# How a small binder grips a WxcM-like domain: questions and answers

What does the binder have to hold on to? The target is a WxcM-like domain-containing protein from Comamonas, and the binder is a 65-residue minibinder. Every structure here is a computer model, and each verdict on binding comes from those predicted complexes and how well their interfaces score, not from an experiment.

Target sequence: MDPLLLSCGAIVYPSKVIPHAKGNILHGLKRSSPGYIDFGEAYFSMVSCGEVKGWKKHLRMSMNLLVPIGSICFHLEAEDGSSAEKVVLGENHYQRLFVPPGVWMAFEGVGQSTNLLLNIASIEHDPTESVTREFSR

Starting design: DEERRRRLQDIGIRLALPIREKLRPLARELHRLGFRVNITFRIPVREEGGKLVLYITVNIVITEQ

Predicted complex (target, then binder):
């Protein structure tokens, strides 16, 4: 897959899957990877089919997001509302989504069973640097 | 090889980023006129006739809100 630069400021990078008879290796993030800023924390989040988490905007955190299980649709908006884009990541479209500060993000479960993302964040969780708003279809 | 392909792709991203920033004021102006503006860059590195070729393609979708 080709890198994709989004209007909002996010970037979709290719991510490697190494096939193996005993189980595939899905690459995450290297210190040398494009989009690496710093390491603050990493966590998993789940979202059931049809459910949405977000909207959330971080003022300082950069995110590198991967979906190794299931399928998740990321809704992305520019800070000023000038763009609105969707990116689907999943085990069959294994890619890494870089989200810089300022971008509004919500994510929706598309897979009918487990949908699991990993966020590798540039800072530790800090509720004072994020804002939320209600998602509506 | 794979390393040369990856380095060329990284250079393509670095070329595209300033162009995206230059387009942002025009996107903002269109937004003030009531349009949603989605500008995306796709940056393929392909092999054509045994040679590496870098493309920087731009897709612009302007939609009335």
């Amino acid at each position: 897959m080709d890198p994709l630069l989004l209007s909002c400021g996010a970037i979709v990078y290719p991510s490697k899957v190494i096939p193996h008879a005993k189980g595939n290796i899905l690459h995450g993030l290297k210190r040398s990877s494009p989009g690496y800023i710093d390491f603050g924390e990493a966590y998993f989040s789940m979202v059931s089919c049809g459910e949405v988490k977000g909207w959330k905007k971080h003022l300082r955190m950069s995110m590198n997001l991967l979906v190794p299980i299931g399928s998740i649709c990321f809704h992305l908006e520019a800070e000023d509302g000038s763009s609105a884009e969707k990116v689907v990541l999943g085990e069959n479209h294994y890619q890494r989504l870089f989200v810089p500060p300022g971008v509004w993000m919500a994510f929706e479960g598309v897979g009918q069973s487990t949908n699991l993302l990993l966020n590798i964040a540039s800072i530790e969780h800090d509720p004072t640097e994020s804002v939320t708003r209600e998602f509506s279809r | 090889d794979e390393e040369r392909r990856r380095r060329l792709q990284d250079i393509g991203i670095r070329l595209a980023l300033p162009i995206r920033e230059k387009l942002r004021p025009l996107a903002r102006e269109l937004h003030r006129l009531g349009f949603r503006v989605n500008i995306t860059f796709r940056i393929p590195v392909r092999e054509e006739g045994g040679k590496l070729v870098l493309y920087i393609t731009v897709n612009i979708v302007i939609t009335e809100q």

How does the starting design sit? It uses two elements, helix 1 and strand 1. From the helix, Gln9, Ile13 and Leu17 lean on the target's Pro3, Leu5 and Tyr13, while the Arg20 side chain hydrogen-bonds to the backbone of Leu6. Strand 1 runs beside the target's first strand, pairing backbone to backbone through Ile39 with Ser7, Phe41 with Leu5, and Ile43 with Pro3. At the other edge, His31, Arg36, Val37 and Asn38 reach target residues 81 to 85. Each step below makes one or more mutations in the best design so far, which at first is this one.

## 1. Arg20, His31 and Ile62

Does putting leucine in place of Arg20, serine in place of His31 and valine in place of Ile62 hurt the binder's binding?

Result: No, predicted binding is essentially unchanged, and the starting design stays the best so far. Arg20, on helix 1, gives up its hydrogen bond to Leu6, but Leu20 rests on the target's Leu5 and Ser7. Ser31 loses the contacts His31 made with Gly81 and Ser82, and residue 62 touches nothing before or after. Greasy contact gained at position 20 may offset the polar contacts lost, though the three mutations cannot be separated.

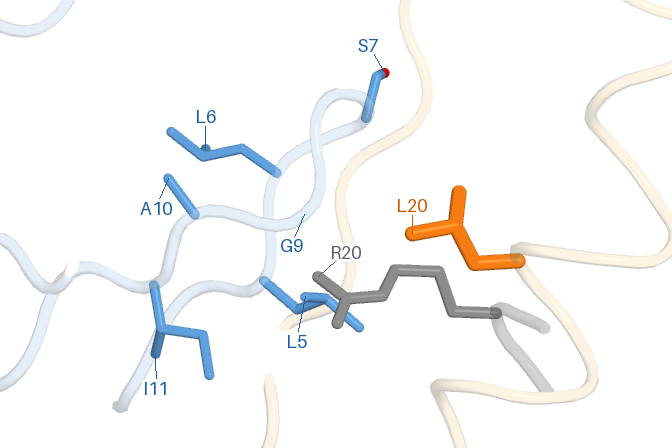
Leucine in place of Arg20, near target residues Leu5, Leu6, Ser7 and Gly9; the old side chain is gray, the new one orange and the target's residues blue. Each close-up shows one of several predicted models, with close polar atoms joined by dashes; the discussion ignores those that don't recur across predictions.

## 2. Leu26

Predict the consequence of isoleucine in place of Leu26, on helix 1, for target engagement.

Result: Probably no change in engagement, so the starting design remains the best. Neither side chain has a steady contact with the target. The swap also keeps size and greasiness nearly the same, which fits the flat outcome.

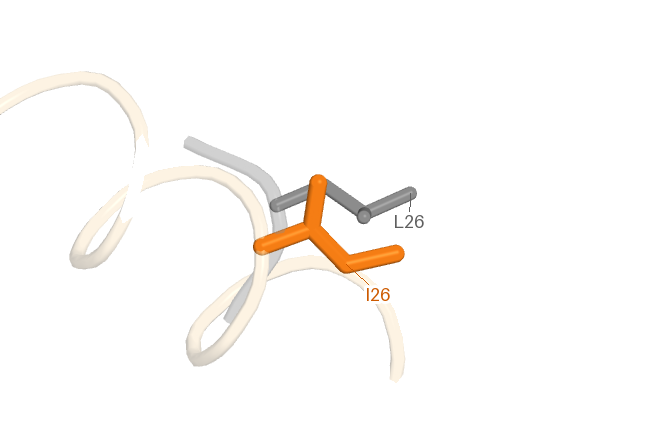
Isoleucine in place of Leu26, with no target residue close enough to be drawn.

## 3. Ile13

Tighter or looser binding after tryptophan in place of Ile13, on helix 1?

Result: Looser, by a wide margin in the prediction, and the mutation is dropped. Ile13 nestles against the target's Pro3, Leu5 and Tyr13. With Trp13 the model no longer settles on a trustworthy placement, so no new contacts can be read. Tryptophan is greasy too, but much larger, and its bulk probably does not fit here.

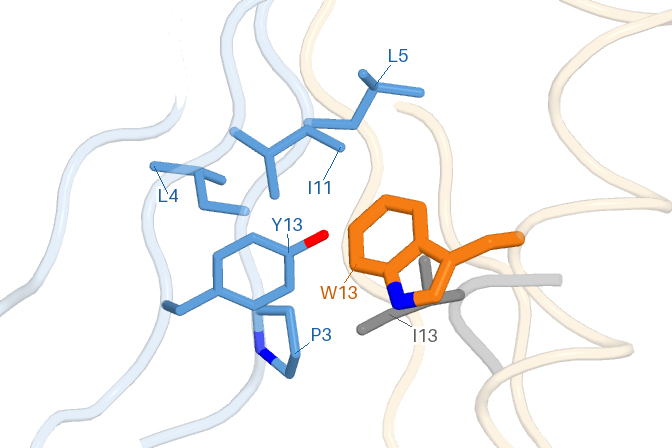
Tryptophan in place of Ile13, near target residues Pro3, Leu5, Ile11 and Tyr13.

## 4. Asn38

I'm planning to introduce isoleucine in place of Asn38, on strand 1. What happens to binding?

Result: Predicted binding decreases sharply, and the starting design is kept. The Asn38 side chain hydrogen-bonds to the backbone of the target's Ala84 and lies against Glu85. Ile38 only grazes Ser7, Ala84 and Glu85, and nearby His31 and Arg36 lose contacts as well. Isoleucine's side chain cannot hydrogen-bond, a likely part of the loss.

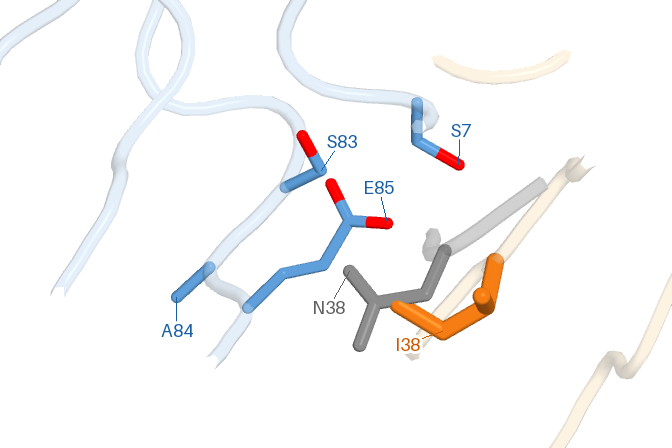
Isoleucine in place of Asn38, near target residues Ser7, Ser83, Ala84 and Glu85.

## 5. Ile43

Is binding lost with phenylalanine in place of Ile43, in the loop after strand 1?

Result: No, it's gained in the prediction, and Phe43 is carried forward in the new best design so far. Ile43 paired with Pro3 through its backbone and touched Leu5. Phe43 no longer shows that backbone bond, but its side chain covers both Pro3 and Leu5. A larger, aromatic surface against two greasy residues is the likely benefit. Gln9 also picks up a hydrogen bond to the target's Asp2.

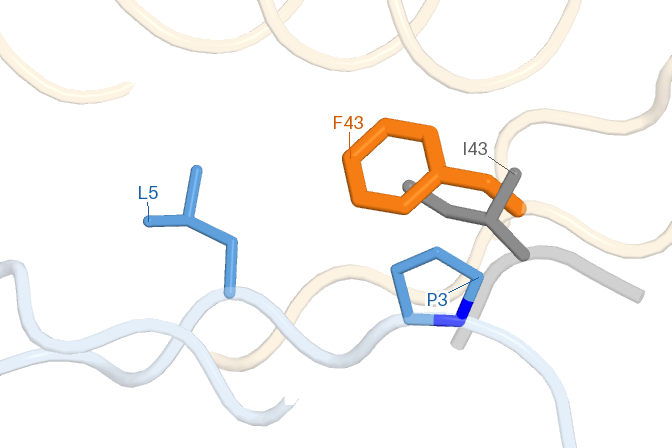
Phenylalanine in place of Ile43, near target residues Pro3 and Leu5.

## 6. Ile39

State how the substitution of proline for Ile39, on strand 1, alters the interaction between the binder and the target.

Result: It leaves the predicted interaction about as it was, and Ile39 stays in the best design so far. Ile39 bonds to Ser7 through its backbone. Proline has no backbone N-H, yet Pro39 keeps a backbone pairing with Ser7 and also rests against it. Around it, Arg24 gains a salt bridge with Asp80, while Val37 loses a bond to Ser7. These shifts may roughly cancel.

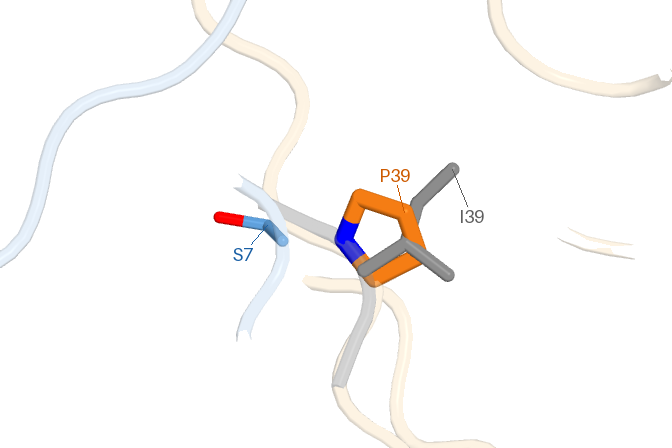
Proline in place of Ile39, near target residue Ser7.

## 7. Leu33

Does asparagine in place of Leu33, near the end of helix 1, hurt the binder's binding?

Result: No, predicted binding is essentially unchanged, and the best design so far stands. Position 33 has no steady contact with the target before or after. Even a change from greasy to polar therefore has little to act on at the interface.

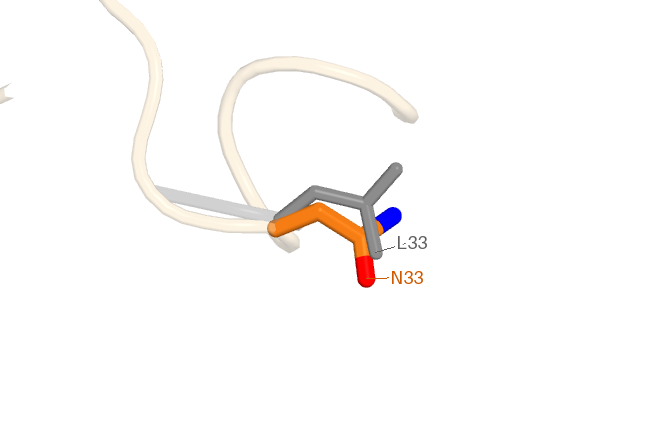
Asparagine in place of Leu33, with no target residue close enough to be drawn.

## 8. Ile13 and Phe41

Predict the consequence of leucine in place of Ile13 together with tyrosine in place of Phe41 for target engagement.

Result: Probably weaker engagement, so neither mutation is kept. Leu13 trades contact with Pro3 for contact with Leu5, and still touches Ile11 and Tyr13. Tyr41, on strand 1, keeps both the backbone pairing and the packing that Phe41 has with Leu5. New salt bridges appear from Arg24 to Asp80 and from Arg42 to Asp2, but Gln9 loses its hydrogen bond to Asp2. The contacts do not clearly explain the drop, and this pair alone cannot say which mutation causes it.

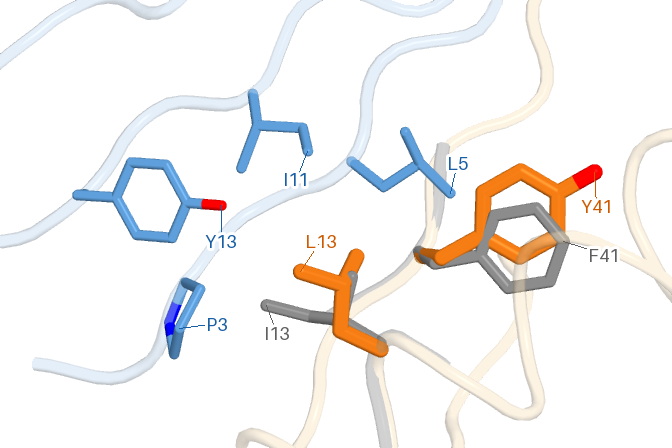
Leucine in place of Ile13 and tyrosine in place of Phe41, near target residues Pro3, Leu5, Ile11 and Tyr13.

## 9. Ile39 and Phe43

Tighter or looser binding after proline in place of Ile39 and valine in place of Phe43?

Result: Looser, and strongly so in the prediction; the best design so far is unchanged. Pro39 again keeps its backbone pairing with Ser7. Val43, however, only skims Asp2, Pro3 and Leu5, where Phe43 packed firmly on the last two. Pro39 alone made little difference in this same design, so suspicion falls on the smaller Val43, or on the two acting together.

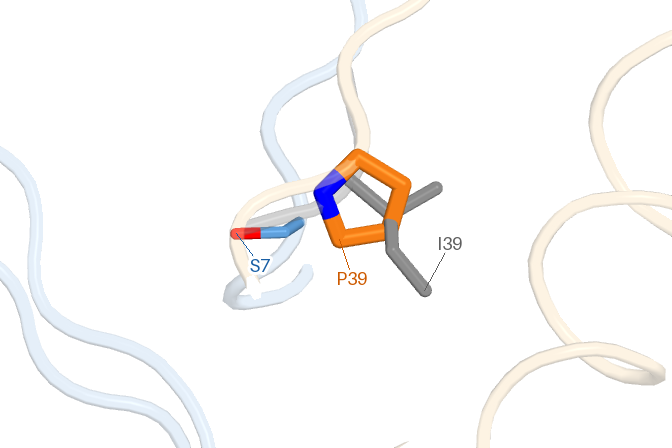
Proline in place of Ile39, from the step that also changes Phe43, near target residue Ser7.

## 10. Arg20 and His31

I'm planning to introduce leucine in place of Arg20 and threonine in place of His31. What happens to binding?

Result: Predicted binding increases, and both mutations join Phe43 in the new best design so far. Arg20 was bonded to the backbone of Ser7 and Cys8; Leu20 instead lies on Leu5 and Ser7. Arg24, one helical turn along, now hydrogen-bonds to the backbone of those same two residues. Thr31 merely grazes Ser82, so His31's contacts are largely lost. A plausible reading is that Leu20 supplies greasy contact while Arg24 takes over the polar work, but the two mutations were not tested apart.

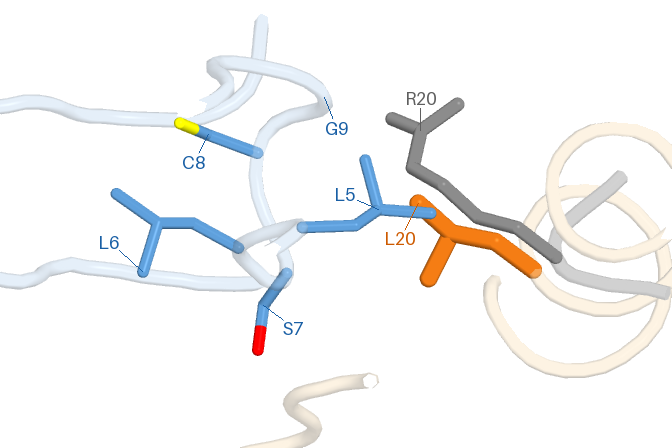
Leucine in place of Arg20, near target residues Leu5, Leu6, Ser7, Cys8 and Gly9.

## 11. Glu2, Arg28 and Phe41

Is binding lost with glutamine in place of Glu2, histidine in place of Arg28 and proline in place of Phe41?

Result: Yes, predicted binding declines severely, and all three are dropped. Beforehand, Glu2 scarcely meets the target's Lys16, Arg28 lies along Asp80 and Ser82, and Phe41 both pairs with and packs against Leu5. Afterwards the model gives no dependable placement. Proline cannot offer a backbone N-H and lacks phenylalanine's aromatic ring, so it may be a large part of the problem, but the trio hides each share.

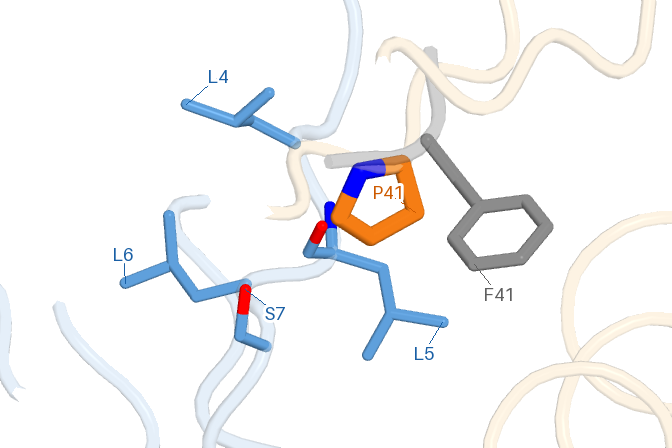
Proline in place of Phe41, laid onto the earlier design's pose, near target residues Leu4, Leu5, Leu6 and Ser7.

## 12. Ile13 alone

State how the substitution of leucine for Ile13 alters the interaction between the binder and the target.

Result: The predicted interaction is diminished, so Ile13 stays. Ile13 touches Ile11 and Tyr13 in the best design so far; Leu13 touches Leu5 and Ile11, giving up Tyr13. The two side chains are equally greasy and alike in size, so their different shapes probably matter. Here leucine is costly by itself, which makes it a likely contributor to the earlier loss alongside Tyr41.

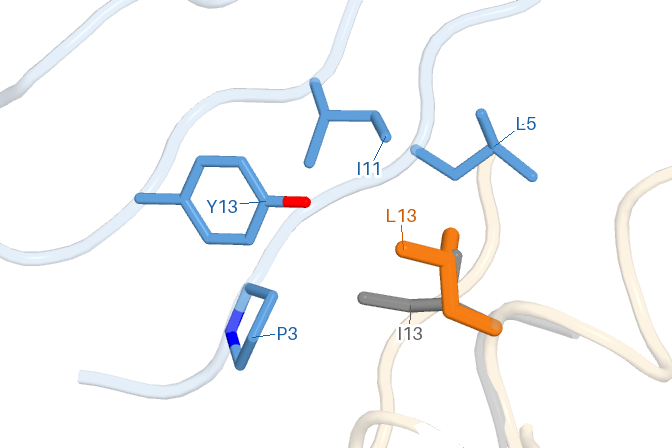
Leucine in place of Ile13, near target residues Pro3, Leu5, Ile11 and Tyr13.

## 13. Gln9, Phe41 and Phe43

Does glutamate in place of Gln9, with tyrosine in place of Phe41 and isoleucine in place of Phe43, hurt the binder's binding?

Result: Yes, it hurts predicted binding badly, and the best design so far is kept. Gln9 hydrogen-bonds to Asp2 and rests on Pro3, while Phe41 and Phe43 cover Leu5. The new model has no reliable placement to compare. Glutamate would bring a negative charge towards the negative Asp2, a likely penalty, but the three effects cannot be untangled.

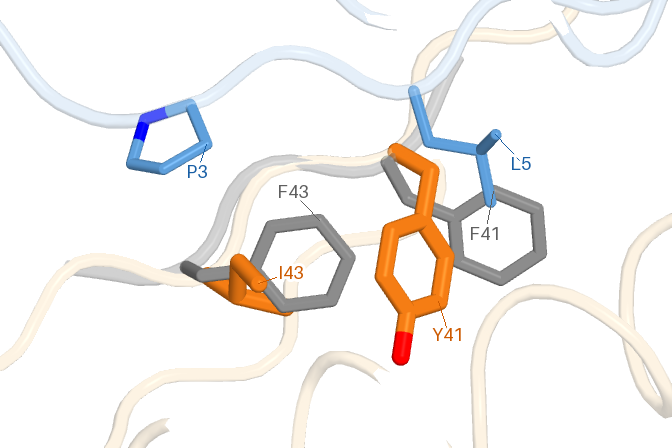
Tyrosine in place of Phe41 and isoleucine in place of Phe43, laid onto the earlier design's pose, near target residues Pro3 and Leu5.

## 14. Leu17

Predict the consequence of alanine in place of Leu17, on helix 1, for target engagement.

Result: Probably weaker engagement, and Leu17 is retained. Leu17 packs against the target's Leu5, whereas Ala17 hardly reaches it. Thr40 also loses its contact with Leu6. Alanine's much smaller greasy surface is the likely reason.

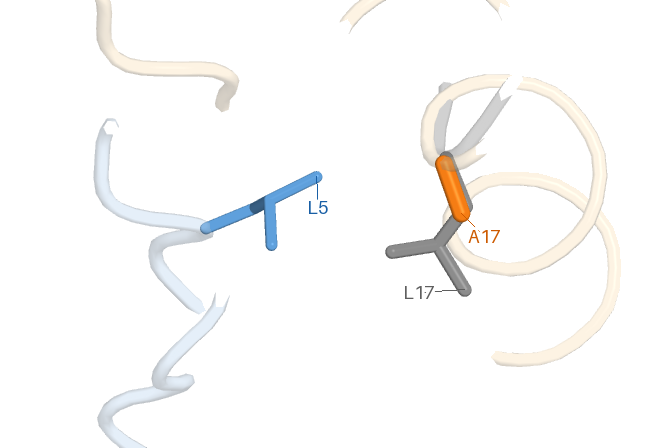
Alanine in place of Leu17, near target residue Leu5.

## 15. Ile13, Leu20 and Arg28

Tighter or looser binding after valine in place of Ile13, valine in place of Leu20 and methionine in place of Arg28?

Result: Looser, with a large predicted loss, and none of the three is kept. Ile13 meets Ile11 and Tyr13, Leu20 covers Leu5 and Ser7, and Arg28 lies by Asp80 and Ser82. The new model offers no trustworthy contacts. Two greasy side chains shrink and a positive charge near Asp80 disappears; any of these could contribute.

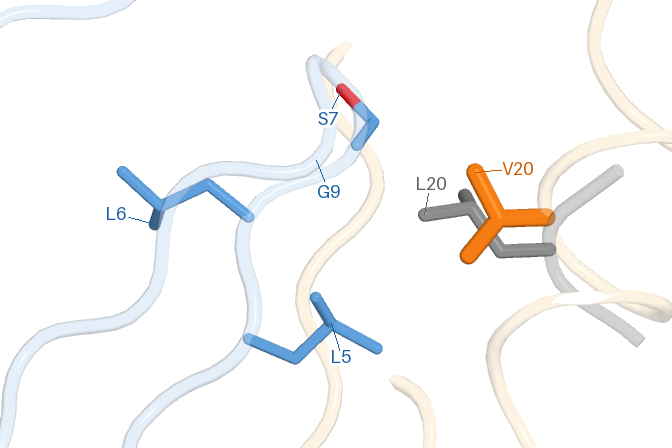
Valine in place of Leu20, near target residues Leu5, Leu6, Ser7 and Gly9.

## 16. Ile13 and Arg24

I'm planning to introduce valine in place of Ile13 and glycine in place of Arg24. What happens to binding?

Result: Predicted binding decreases greatly, so the best design so far stays as it was. The Arg24 side chain hydrogen-bonds to the backbone of Ser7 and Cys8. Glycine has no side chain to do this, which probably costs a good deal, although Val13 may add to the loss. Again, the model settles on no dependable arrangement.

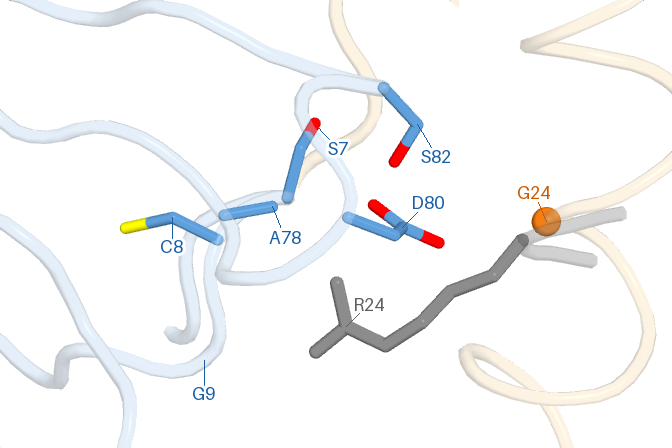
Glycine in place of Arg24, near target residues Ser7, Cys8, Asp80 and Ser82.

## 17. Ile13, Leu17 and Pro44

Is binding lost with leucine in place of Ile13, alanine in place of Leu17 and serine in place of Pro44?

Result: No, it's preserved in the prediction, though with no gain, so none is carried forward. Leu13 keeps the contacts with Ile11 and Tyr13, and Ala17 again just brushes Leu5. In the loop, Pro44 scarcely met Asp2, while Ser44 hydrogen-bonds to it. Leu13 and Ala17 were each costly alone, so polar Ser44 may compensate, but it was never tested by itself.

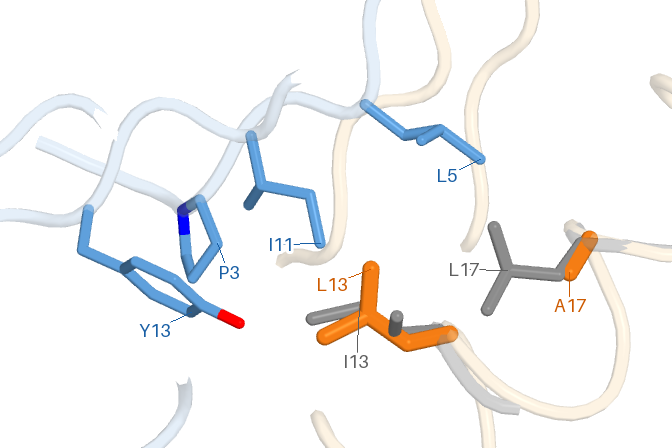
Leucine in place of Ile13 and alanine in place of Leu17, near target residues Pro3, Leu5, Ile11 and Tyr13.

## 18. Val37, Ile39 and Arg46

State how substituting methionine for Val37, proline for Ile39 and lysine for Arg46 alters the interaction between the binder and the target.

Result: The predicted interaction is enhanced, and all three mutations enter the new best design so far. Yet the contacts hardly move: Met37 skims Ser82 as Val37 did, Pro39 keeps the backbone bonds to Ser7, and residue 46, on strand 2, touches nothing either way. Thr40 even loses contact with Leu4. The contacts do not explain the gain, and it belongs to the trio as a whole.

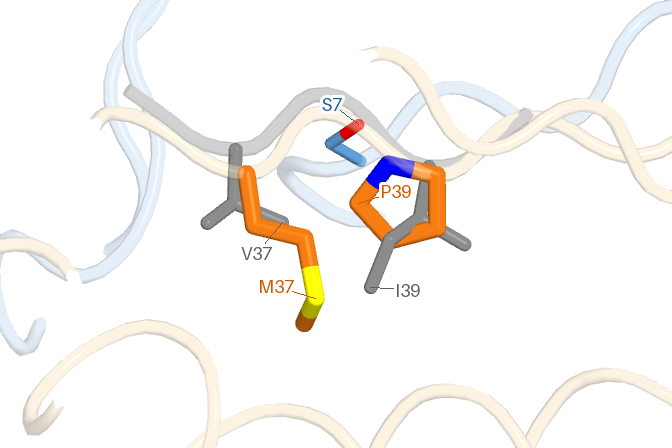
Proline in place of Ile39 and methionine in place of Val37, near target residue Ser7.

## 19. Leu20

Does phenylalanine in place of Leu20, on helix 1, hurt the binder's binding?

Result: Yes, it hurts predicted binding severely, and Leu20 stays. Phe20 still lies on Leu5 and Ser7 and even adds Gly9. But Arg24 loses hydrogen bonds to Ser7 and Ser82, and Arg6 loses its contact with Pro34. The larger ring probably disturbs these neighbors, so more contact at one position does not guarantee a better interface.

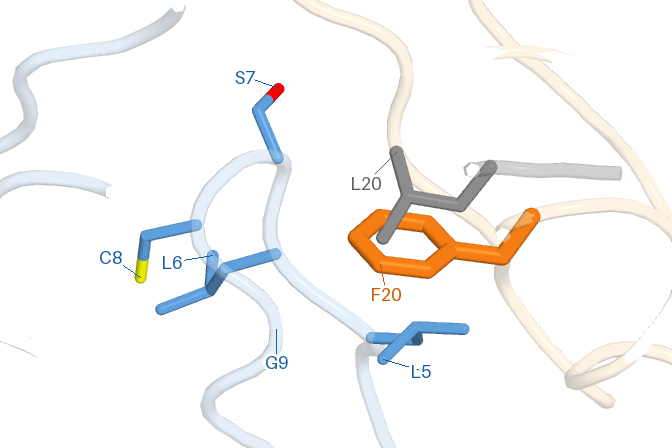
Phenylalanine in place of Leu20, near target residues Leu5, Leu6, Ser7, Cys8 and Gly9.

## The final design

Which design comes out on top? It is the one carrying Leu20, Thr31, Met37, Pro39, Phe43 and Lys46, and it is predicted to bind far better than the starting design.

Final design: DEERRRRLQDIGIRLALPILEKLRPLARELTRLGFRMNPTFRFPVKEEGGKLVLYITVNIVITEQ

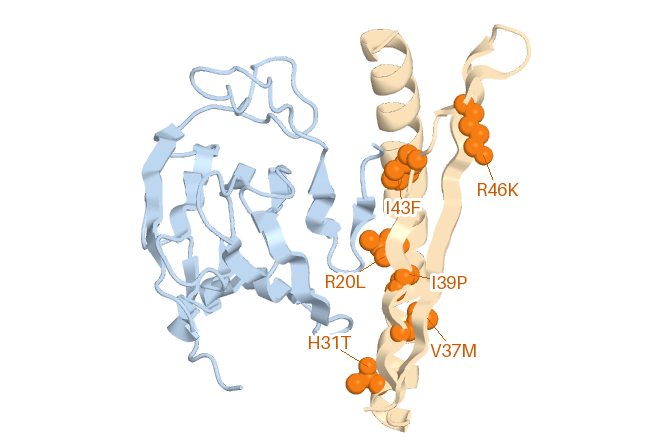
The whole final complex, with the target pale blue, the binder pale orange and the side chains that differ from the start as orange spheres.

## What does this target want from a binder?

The predictions favor a greasy stripe on helix 1 facing the target's Pro3 and Leu5. Position 13 wants isoleucine: leucine alone costs binding, tryptophan costs far more, and valine appears only in groups that fail. Position 17 wants leucine's bulk, since alanine alone is weaker. Position 20 suits leucine in the improved design; phenylalanine is too disruptive, and valine remains unproven because it came with other mutations.

The loop at position 43 wants a large aromatic. Phenylalanine beats isoleucine directly, and valine looks too small. On strand 1, Phe41 is best left alone, though its replacements were never tested singly. Position 39 tolerates proline, whose backbone still bonds to Ser7.

Around that stripe, polar side chains do the fastening. Arg24 bonds to the backbone of Ser7 and Cys8, and in the final model Arg28 forms a salt bridge with Asp80. Both seem worth keeping, though the evidence against replacing them comes from combined mutations. Gln9 suits Asp2, where added negative charge is a risk. Asn38 mattered in the starting design, where isoleucine was a poor substitute, although it is not a main contact in the final model.

What should be avoided? Oversized side chains at positions 13 and 20, undersized ones at 17 and 43, and the loss of polar groups that meet the target's backbone. Positions 26 and 33, which face away from the target, offer little to gain or lose.